Biochemist: The target is a periplasmic protein from Gammaproteobacteria, or possibly one domain of it: MKKAFIFLFILFFPFSLTADESRLRVVYGNLDFYVPNNPLLIGYLGTDSEILIAKYSVEPGKNIVGFSLDKEINTGGCSPEVFFRSVLGKNEAGCDIRAIDSFRYVFMRNRDSGVWSGSDKDFFYFIGPDKSTVFMTQNNNDNETFKIESNFLSKEKIKDIFSSHL

The starting design is an 84-residue minibinder: MSKDYKFLIVKLTKDGEEVSFSVIVKKELAEKVKKDFENLAKKYNSKLDISFEELDKPEFKKTPKSKDEKKIFLDLFAGDPDAF

Modelled complex:
């Protein structure tokens, strides 16, 4: 079980600090994230690729927040951090231009894109009307890029999922 | 929150191989979700046996990889067996 469900026993002394009643704490990749409260289902597949999906509709594929490891983005010979900054036009590091162009075609057309940065993590966002994707890179872990996806949350609600890391 | 949810381990077995994944589900939806997984398991492989274990507390197990488990999981949750 996610530690968020067990953590409900914190006492209510005048500590009305923003226990955000609209969000549920989940643990993915040993990190805390905060998804909208009251999901209908949460699925966890713990094979060699960790996948966690929270659903807010009974219809397959509708109203999801998904967490996975990115294993399929070709970063053009660059680290993920350098690659994502390059696709956003924020540096010129010599990543393979074919990889940059392919990523821009798939993830950036008709999408609001950019980066939200914390002290040790960057969240590269690509927000669209039908599907939004965020890639998280970590300063101390170049081998793992987390992918956070949703097909129903606004840009602001997506940012709220990981705002504690910013 | 835990009083509104059931905790399930979904087990898939074929040819002596067993794989599983974890589901947390609103209590009123549990029987529907079990049925949906039964139907999906038959859709992907008629020789695939499926069973459910209800837990008192949530549990996340690592299991051997199976080619059918990921597709069934993703079809139900993401609506696309090749998502993610």
């Amino acid at each position: 079980m996610k530690k968020a469900f067990i953590f409900l026993f914190i006492l209510f002394f005048p500590f009305s600090l923003t226990a955000d009643e609209s969000r549920l704490r989940v643990v993915y990749g040993n990190l805390d994230f905060y998804v909208p409260n009251n999901p209908l289902l949460i699925g966890y597949l713990g094979t060699d690729s960790e996948i966690l999906i929270a659903k807010y509709s009974v219809e397959p594929g509708k109203n999801i927040v998904g967490f996975s490891l990115d294993k399929e983005i070709n970063t053009g010979g660059c680290s993920p951090e350098v690659f994502f900054r390059s696709v956003l036009g924020k540096n010129e590091a010599g990543c393979d231009i074919r990889a940059i162009d392919s990523f821009r075609y798939v993830f950036m057309r008709n999408r609001d894109s950019g980066v939200w940065s914390g002290s040790d993590k960057d969240f590269f966002y690509f927000i669209g009307p039908d599907k939004s994707t965020v890639f998280m890179t970590q300063n101390n872990n170049d081998n793992e890029t987390f992918k956070i996806e949703s097909n129903f949350l606004s840009k602001e609600k997506i940012k709220d999922i990981f705002s504690s890391h910013l | 929150m835990s009083k509104d949810y059931k905790f399930l381990i979904v087990k898939l077995t074929k040819d002596g191989e067993e794989v599983s994944f974890s589901v947390i589900v609103k209590k009123e939806l549990a029987e529907k979700v079990k049925k949906d997984f039964e139907n999906l398991a038959k859709k992907y492989n008629s020789k695939l046996d499926i069973s459910f274990e209800e837990l008192d507390k949530p549990e996340f197990k690592k299991t051997p990889k199976s080619k059918d488990e990921k597709k069934i999981f993703l079809d139900l949750f993401a609506g696309d067996p090749d998502a993610f």

How does it sit?

Structural biologist: Its second strand pairs with the target's strand at Leu40, Ile42 and Tyr44. Its second helix lays Phe73 and Phe77 across the target's sheet, with the terminal Phe84 nearby. Every structure here, and every gain, loss or tie, is computed rather than measured. The best design so far serves as the reference.

Biochemist: Suppose the binder had lysine in place of Ile24. Would it be a poorer binder?

Structural biologist: Yes, it is predicted to be poorer, so isoleucine stays. Both residues make the backbone hydrogen bond to the target's Ile42, and lysine adds packing there. Perhaps isoleucine's branched side chain supports the strand better.

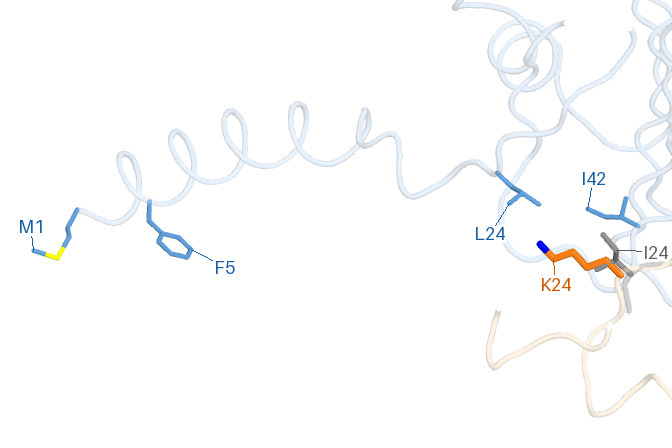
Lysine in place of Ile24 near the target's Leu24 and Ile42, with the old side chain gray, the new one orange and target residues blue. Here and below, any dashes link polar atoms that lie close in one sampled model; some don't hold up in repeat predictions, and the text doesn't count them.

Biochemist: Does isoleucine in place of Phe77 favour binding or disfavour it?

Structural biologist: The prediction favours it, making this the reference. Isoleucine keeps the target's Gly43 and Ile53 and gains Leu41, but gives up Ile42, Lys55 and a backbone bond to Gly61. The binder's Ala78 takes over that bond, and its Glu69 hydrogen-bonds to the target's Thr47. These shifts may matter as much as the side chain itself.

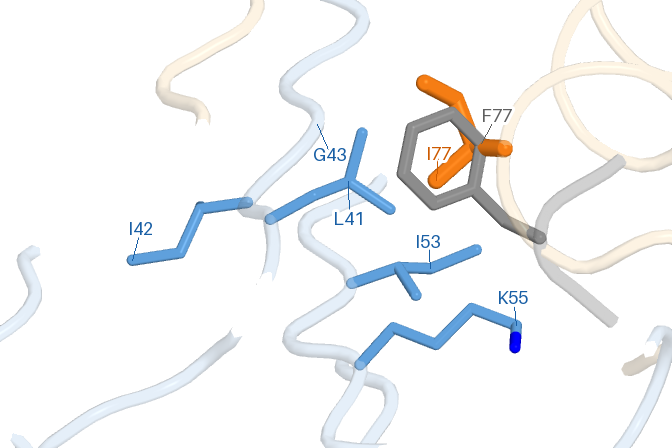
Isoleucine in place of Phe77, with the target's Leu41, Gly43 and Ile53.

Biochemist: Which way does affinity move with threonine in place of Val19 and histidine in place of Glu69?

Structural biologist: Upward, in the model, and both are carried forward. Thr19 just grazes the target's Thr47, where valine had no steady contact. His69 loses glutamate's hold on Thr47, while the binder's Asp68 gains a hydrogen bond to the target's Ser49. Neither mutation can be credited alone.

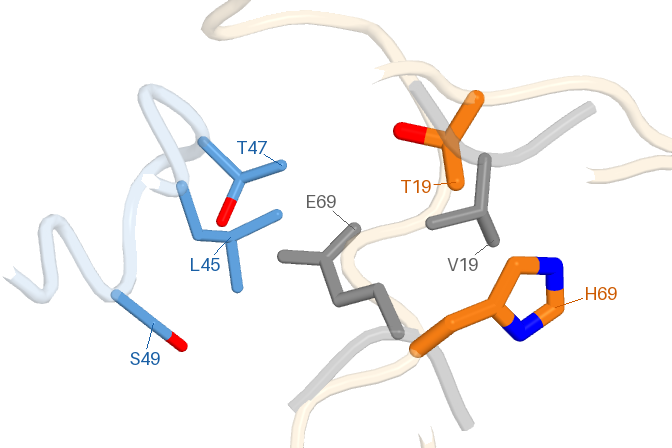
Threonine in place of Val19 and histidine in place of Glu69, with the target's Leu45, Thr47 and Ser49.

Biochemist: Good or bad for binding: phenylalanine back in place of Ile77?

Structural biologist: Good, as computed, and this becomes the reference. The ring keeps the target's Leu41 and regains Ile42 and Lys55. The binder's His69 and Lys70 settle on the target's Leu45, though the Ser49 bond goes. Since the opposite swap also helped, the preference may depend on the surrounding residues.

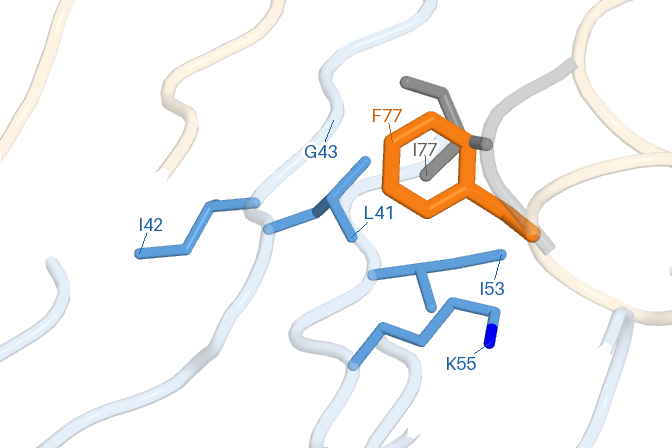
Phenylalanine in place of Ile77, with the target's Leu41, Ile42, Ile53 and Lys55.

Biochemist: Suppose it had phenylalanine in place of Asp75 and tryptophan in place of Phe77. Would it bind less well?

Structural biologist: Yes, that is the expectation, so the reference stands. Phe75 loses aspartate's faint touch on the target's Pro60. Trp77 covers the same patch as phenylalanine and takes over the binder's Leu76 backbone bond to the target's Gly61. The extra bulk seems to buy little, but either mutation could be responsible.

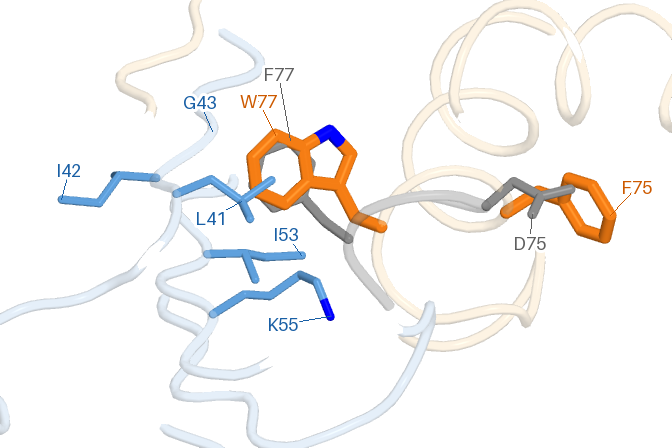
Phenylalanine in place of Asp75 and tryptophan in place of Phe77, with the target's Leu41, Ile53 and Lys55.

Biochemist: Does isoleucine in place of Lys26 favour binding or disfavour it?

Structural biologist: Neither, the prediction suggests, and lysine stays. Both pack on the target's Leu40 and bond to its backbone, so this strand position apparently needs no charge.

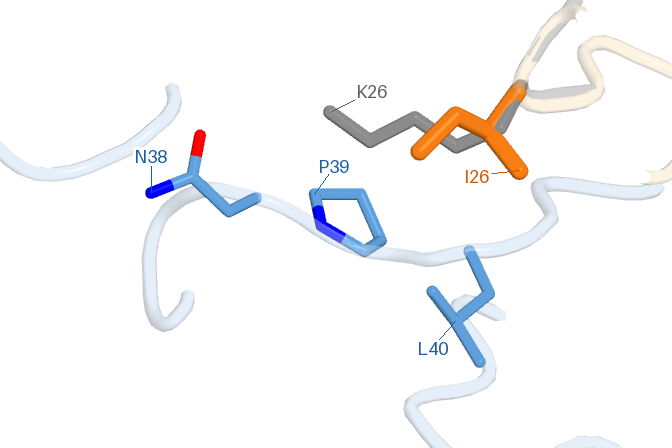
Isoleucine in place of Lys26, with the target's Asn38, Pro39 and Leu40.

Biochemist: Where does affinity go with leucine in place of Val33?

Structural biologist: Downward, as modelled, so valine remains. Either residue packs from the first helix onto the target's Leu41, but with leucine the Leu76 backbone bond disappears. The larger side chain may nudge the binder out of position.

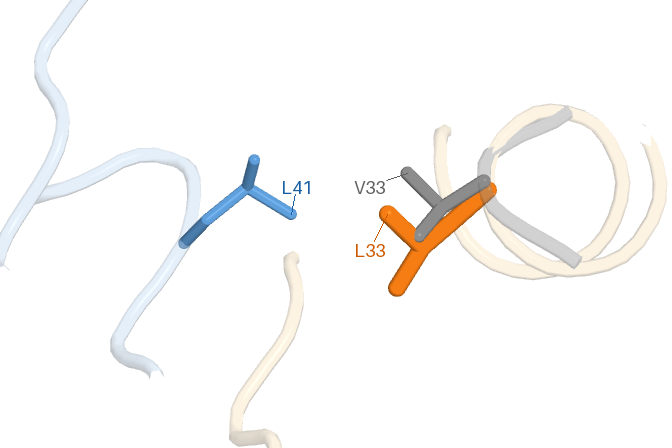
Leucine in place of Val33, with the target's Leu41.

Biochemist: Good or bad for binding: histidine in place of Phe21?

Structural biologist: Very bad, by the prediction, and it is dropped. Histidine still packs from the second strand onto the target's Leu45, but the binder's His69 leaves that leucine and its Phe73 leaves the target's Gly43. A more polar ring probably suits this greasy cluster poorly.

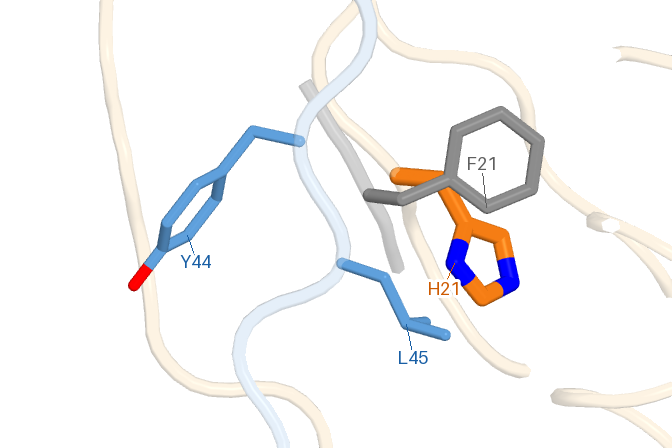
Histidine in place of Phe21, with the target's Tyr44 and Leu45.

Biochemist: Suppose it had glycine in place of Lys61 and glutamate in place of Asp75. Would binding suffer?

Structural biologist: Yes, predicted binding weakens, and neither is kept. Glu75 brushes the target's Pro60 as aspartate did, while glycine loses lysine's light touch on Tyr44 and Gly46. In the same binder loop, Lys62 loses its salt bridge to the target's Glu50, and Thr63 its backbone bond to Gly46. Glycine may loosen the loop, though it is not tested alone.

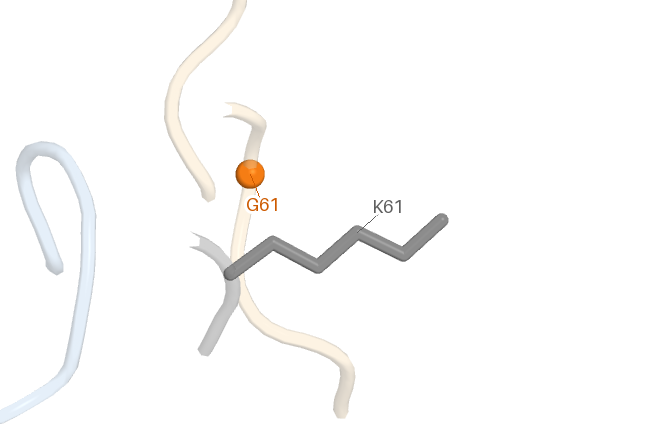
Glycine in place of Lys61, with no target residue close enough to be drawn.

Biochemist: Do leucine in place of Ile24 and leucine in place of His69 favour binding or disfavour it?

Structural biologist: They disfavour it in the model, so the reference holds. The binder's Leu24 keeps the backbone bond and adds packing on the target's Ile42, while Leu69 rests on Leu45 as histidine did. The Glu50 salt bridge and Leu76 backbone bond vanish. As with lysine at 24, added packing brings no overall gain, although here the cause could be either mutation.

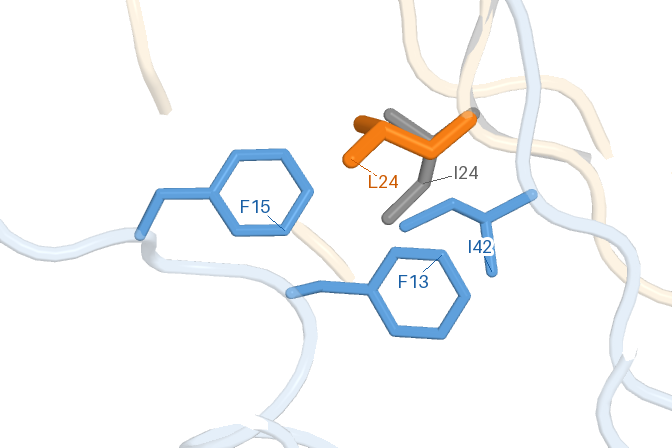
Leucine in place of Ile24, the old binder laid onto the new pose, with the target's Phe13, Phe15 and Ile42.

Biochemist: Which direction does affinity take with proline in place of Phe73?

Structural biologist: Sharply downward, as computed, and phenylalanine stays. Its ring spans the target's Gly43, Tyr44, Leu45, Ile51 and Ile53, whereas proline only skims Leu45. The binder's His69 and Lys70 also leave that leucine. Proline likely both empties the hydrophobic patch and distorts the helix.

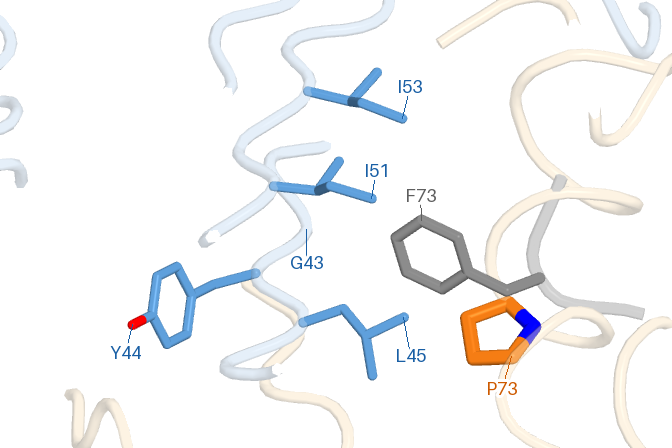
Proline in place of Phe73, with the target's Gly43, Tyr44, Leu45, Ile51 and Ile53.

Biochemist: Good or bad for binding: tryptophan in place of Phe60 and phenylalanine in place of Leu76?

Structural biologist: Neither good nor bad, in the prediction, so the reference is unchanged. Trp60 packs on the target's Tyr44 as phenylalanine did. Phe76 trades the backbone bond to the target's Gly61 for packing on Leu41, and the Glu50 salt bridge goes. Gains and losses may cancel.

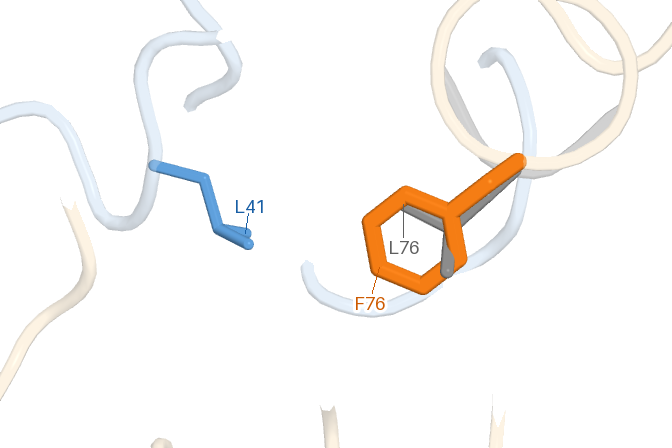
Phenylalanine in place of Leu76, with the target's Leu41.

Biochemist: Suppose it had isoleucine in place of Phe60 and glutamate in place of Phe77. Would it be a poorer binder?

Structural biologist: Yes, a far poorer one is predicted, and both are discarded. Ile60 leaves the target's Tyr44 for Ala4. Glu77 still reaches Leu41, Ile53 and Lys55 and hydrogen-bonds to Gly43's backbone, but puts a charge on a largely hydrophobic patch. Either change could be costly.

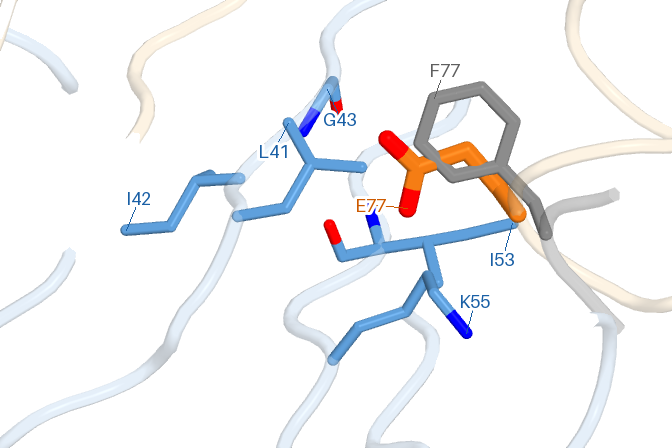
Glutamate in place of Phe77, with the target's Leu41, Gly43, Ile53 and Lys55.

Biochemist: Do tyrosine in place of Phe21 and aspartate in place of Phe84 favour binding or disfavour it?

Structural biologist: They strongly disfavour predicted binding, and neither is adopted. Tyr21 stays on the target's Leu45, but Asp84 abandons the ring's contacts with Ile51, Ile53, Gly66, Ser68 and Glu149. That looks the likelier cause, though histidine's result suggests that polarity at 21 could also hurt.

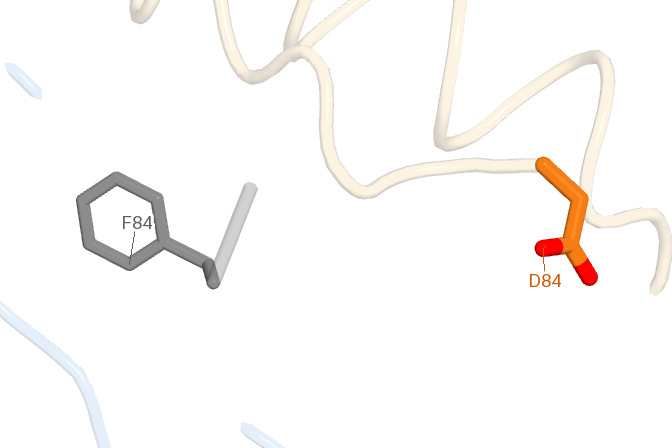
Aspartate in place of Phe84, the old binder laid onto the new pose, with no target residue close enough to be drawn.

Biochemist: Which way does affinity move with glycine in place of Met1 and aspartate in place of Phe60?

Structural biologist: Steeply downward, in the model. Methionine packed on the target's Leu24 and phenylalanine on its Tyr44, and neither replacement makes a steady contact. The Glu50 salt bridge also breaks. Lost hydrophobic cover is a plausible cause, but the mutations cannot be separated.

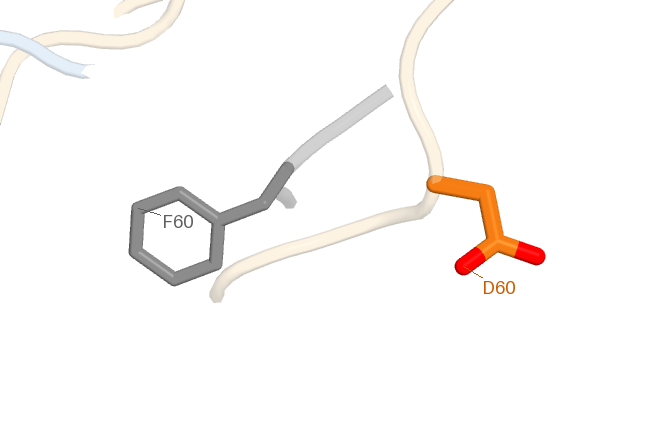
Aspartate in place of Phe60, the old binder laid onto the new pose, with no target residue close enough to be drawn.

Biochemist: So which design is best overall?

Structural biologist: The one that restored Phe77. It differs from the start only by Thr19 and His69, yet is predicted to bind far better, with a confidently modelled interface. Its sequence is: MSKDYKFLIVKLTKDGEETSFSVIVKKELAEKVKKDFENLAKKYNSKLDISFEELDKPEFKKTPKSKDHKKIFLDLFAGDPDAF

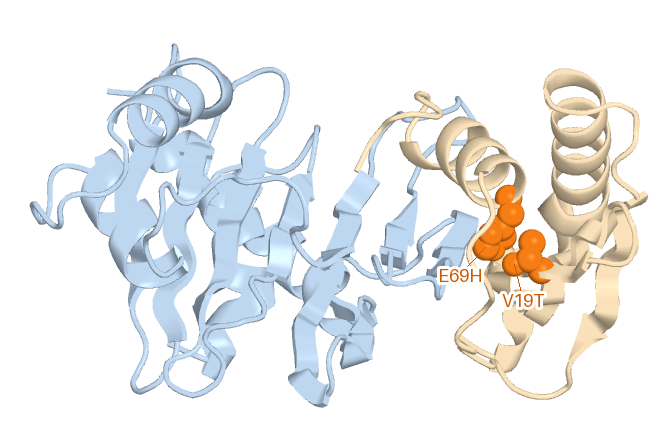
The final complex, target pale blue and binder pale orange, with side chains that differ from the start as orange spheres.

Biochemist: What does this target want from a binder?

Structural biologist: The predictions favour a strand pairing through binder positions 22, 24 and 26, with isoleucine at 24 and some latitude at 26. They favour phenylalanines at 21, 73 and 77 over the target's Leu41, Leu45, Ile51 and Ile53, and a compact valine at 33. With less certainty, since the evidence comes from paired mutations, they favour Thr19 with His69, aromatic rings at 60 and 84, and a binder loop that reaches the target's Gly46 and Glu50. They argue against polar or charged replacements for those rings, proline in the contact helix, and bulk added merely to make more contact.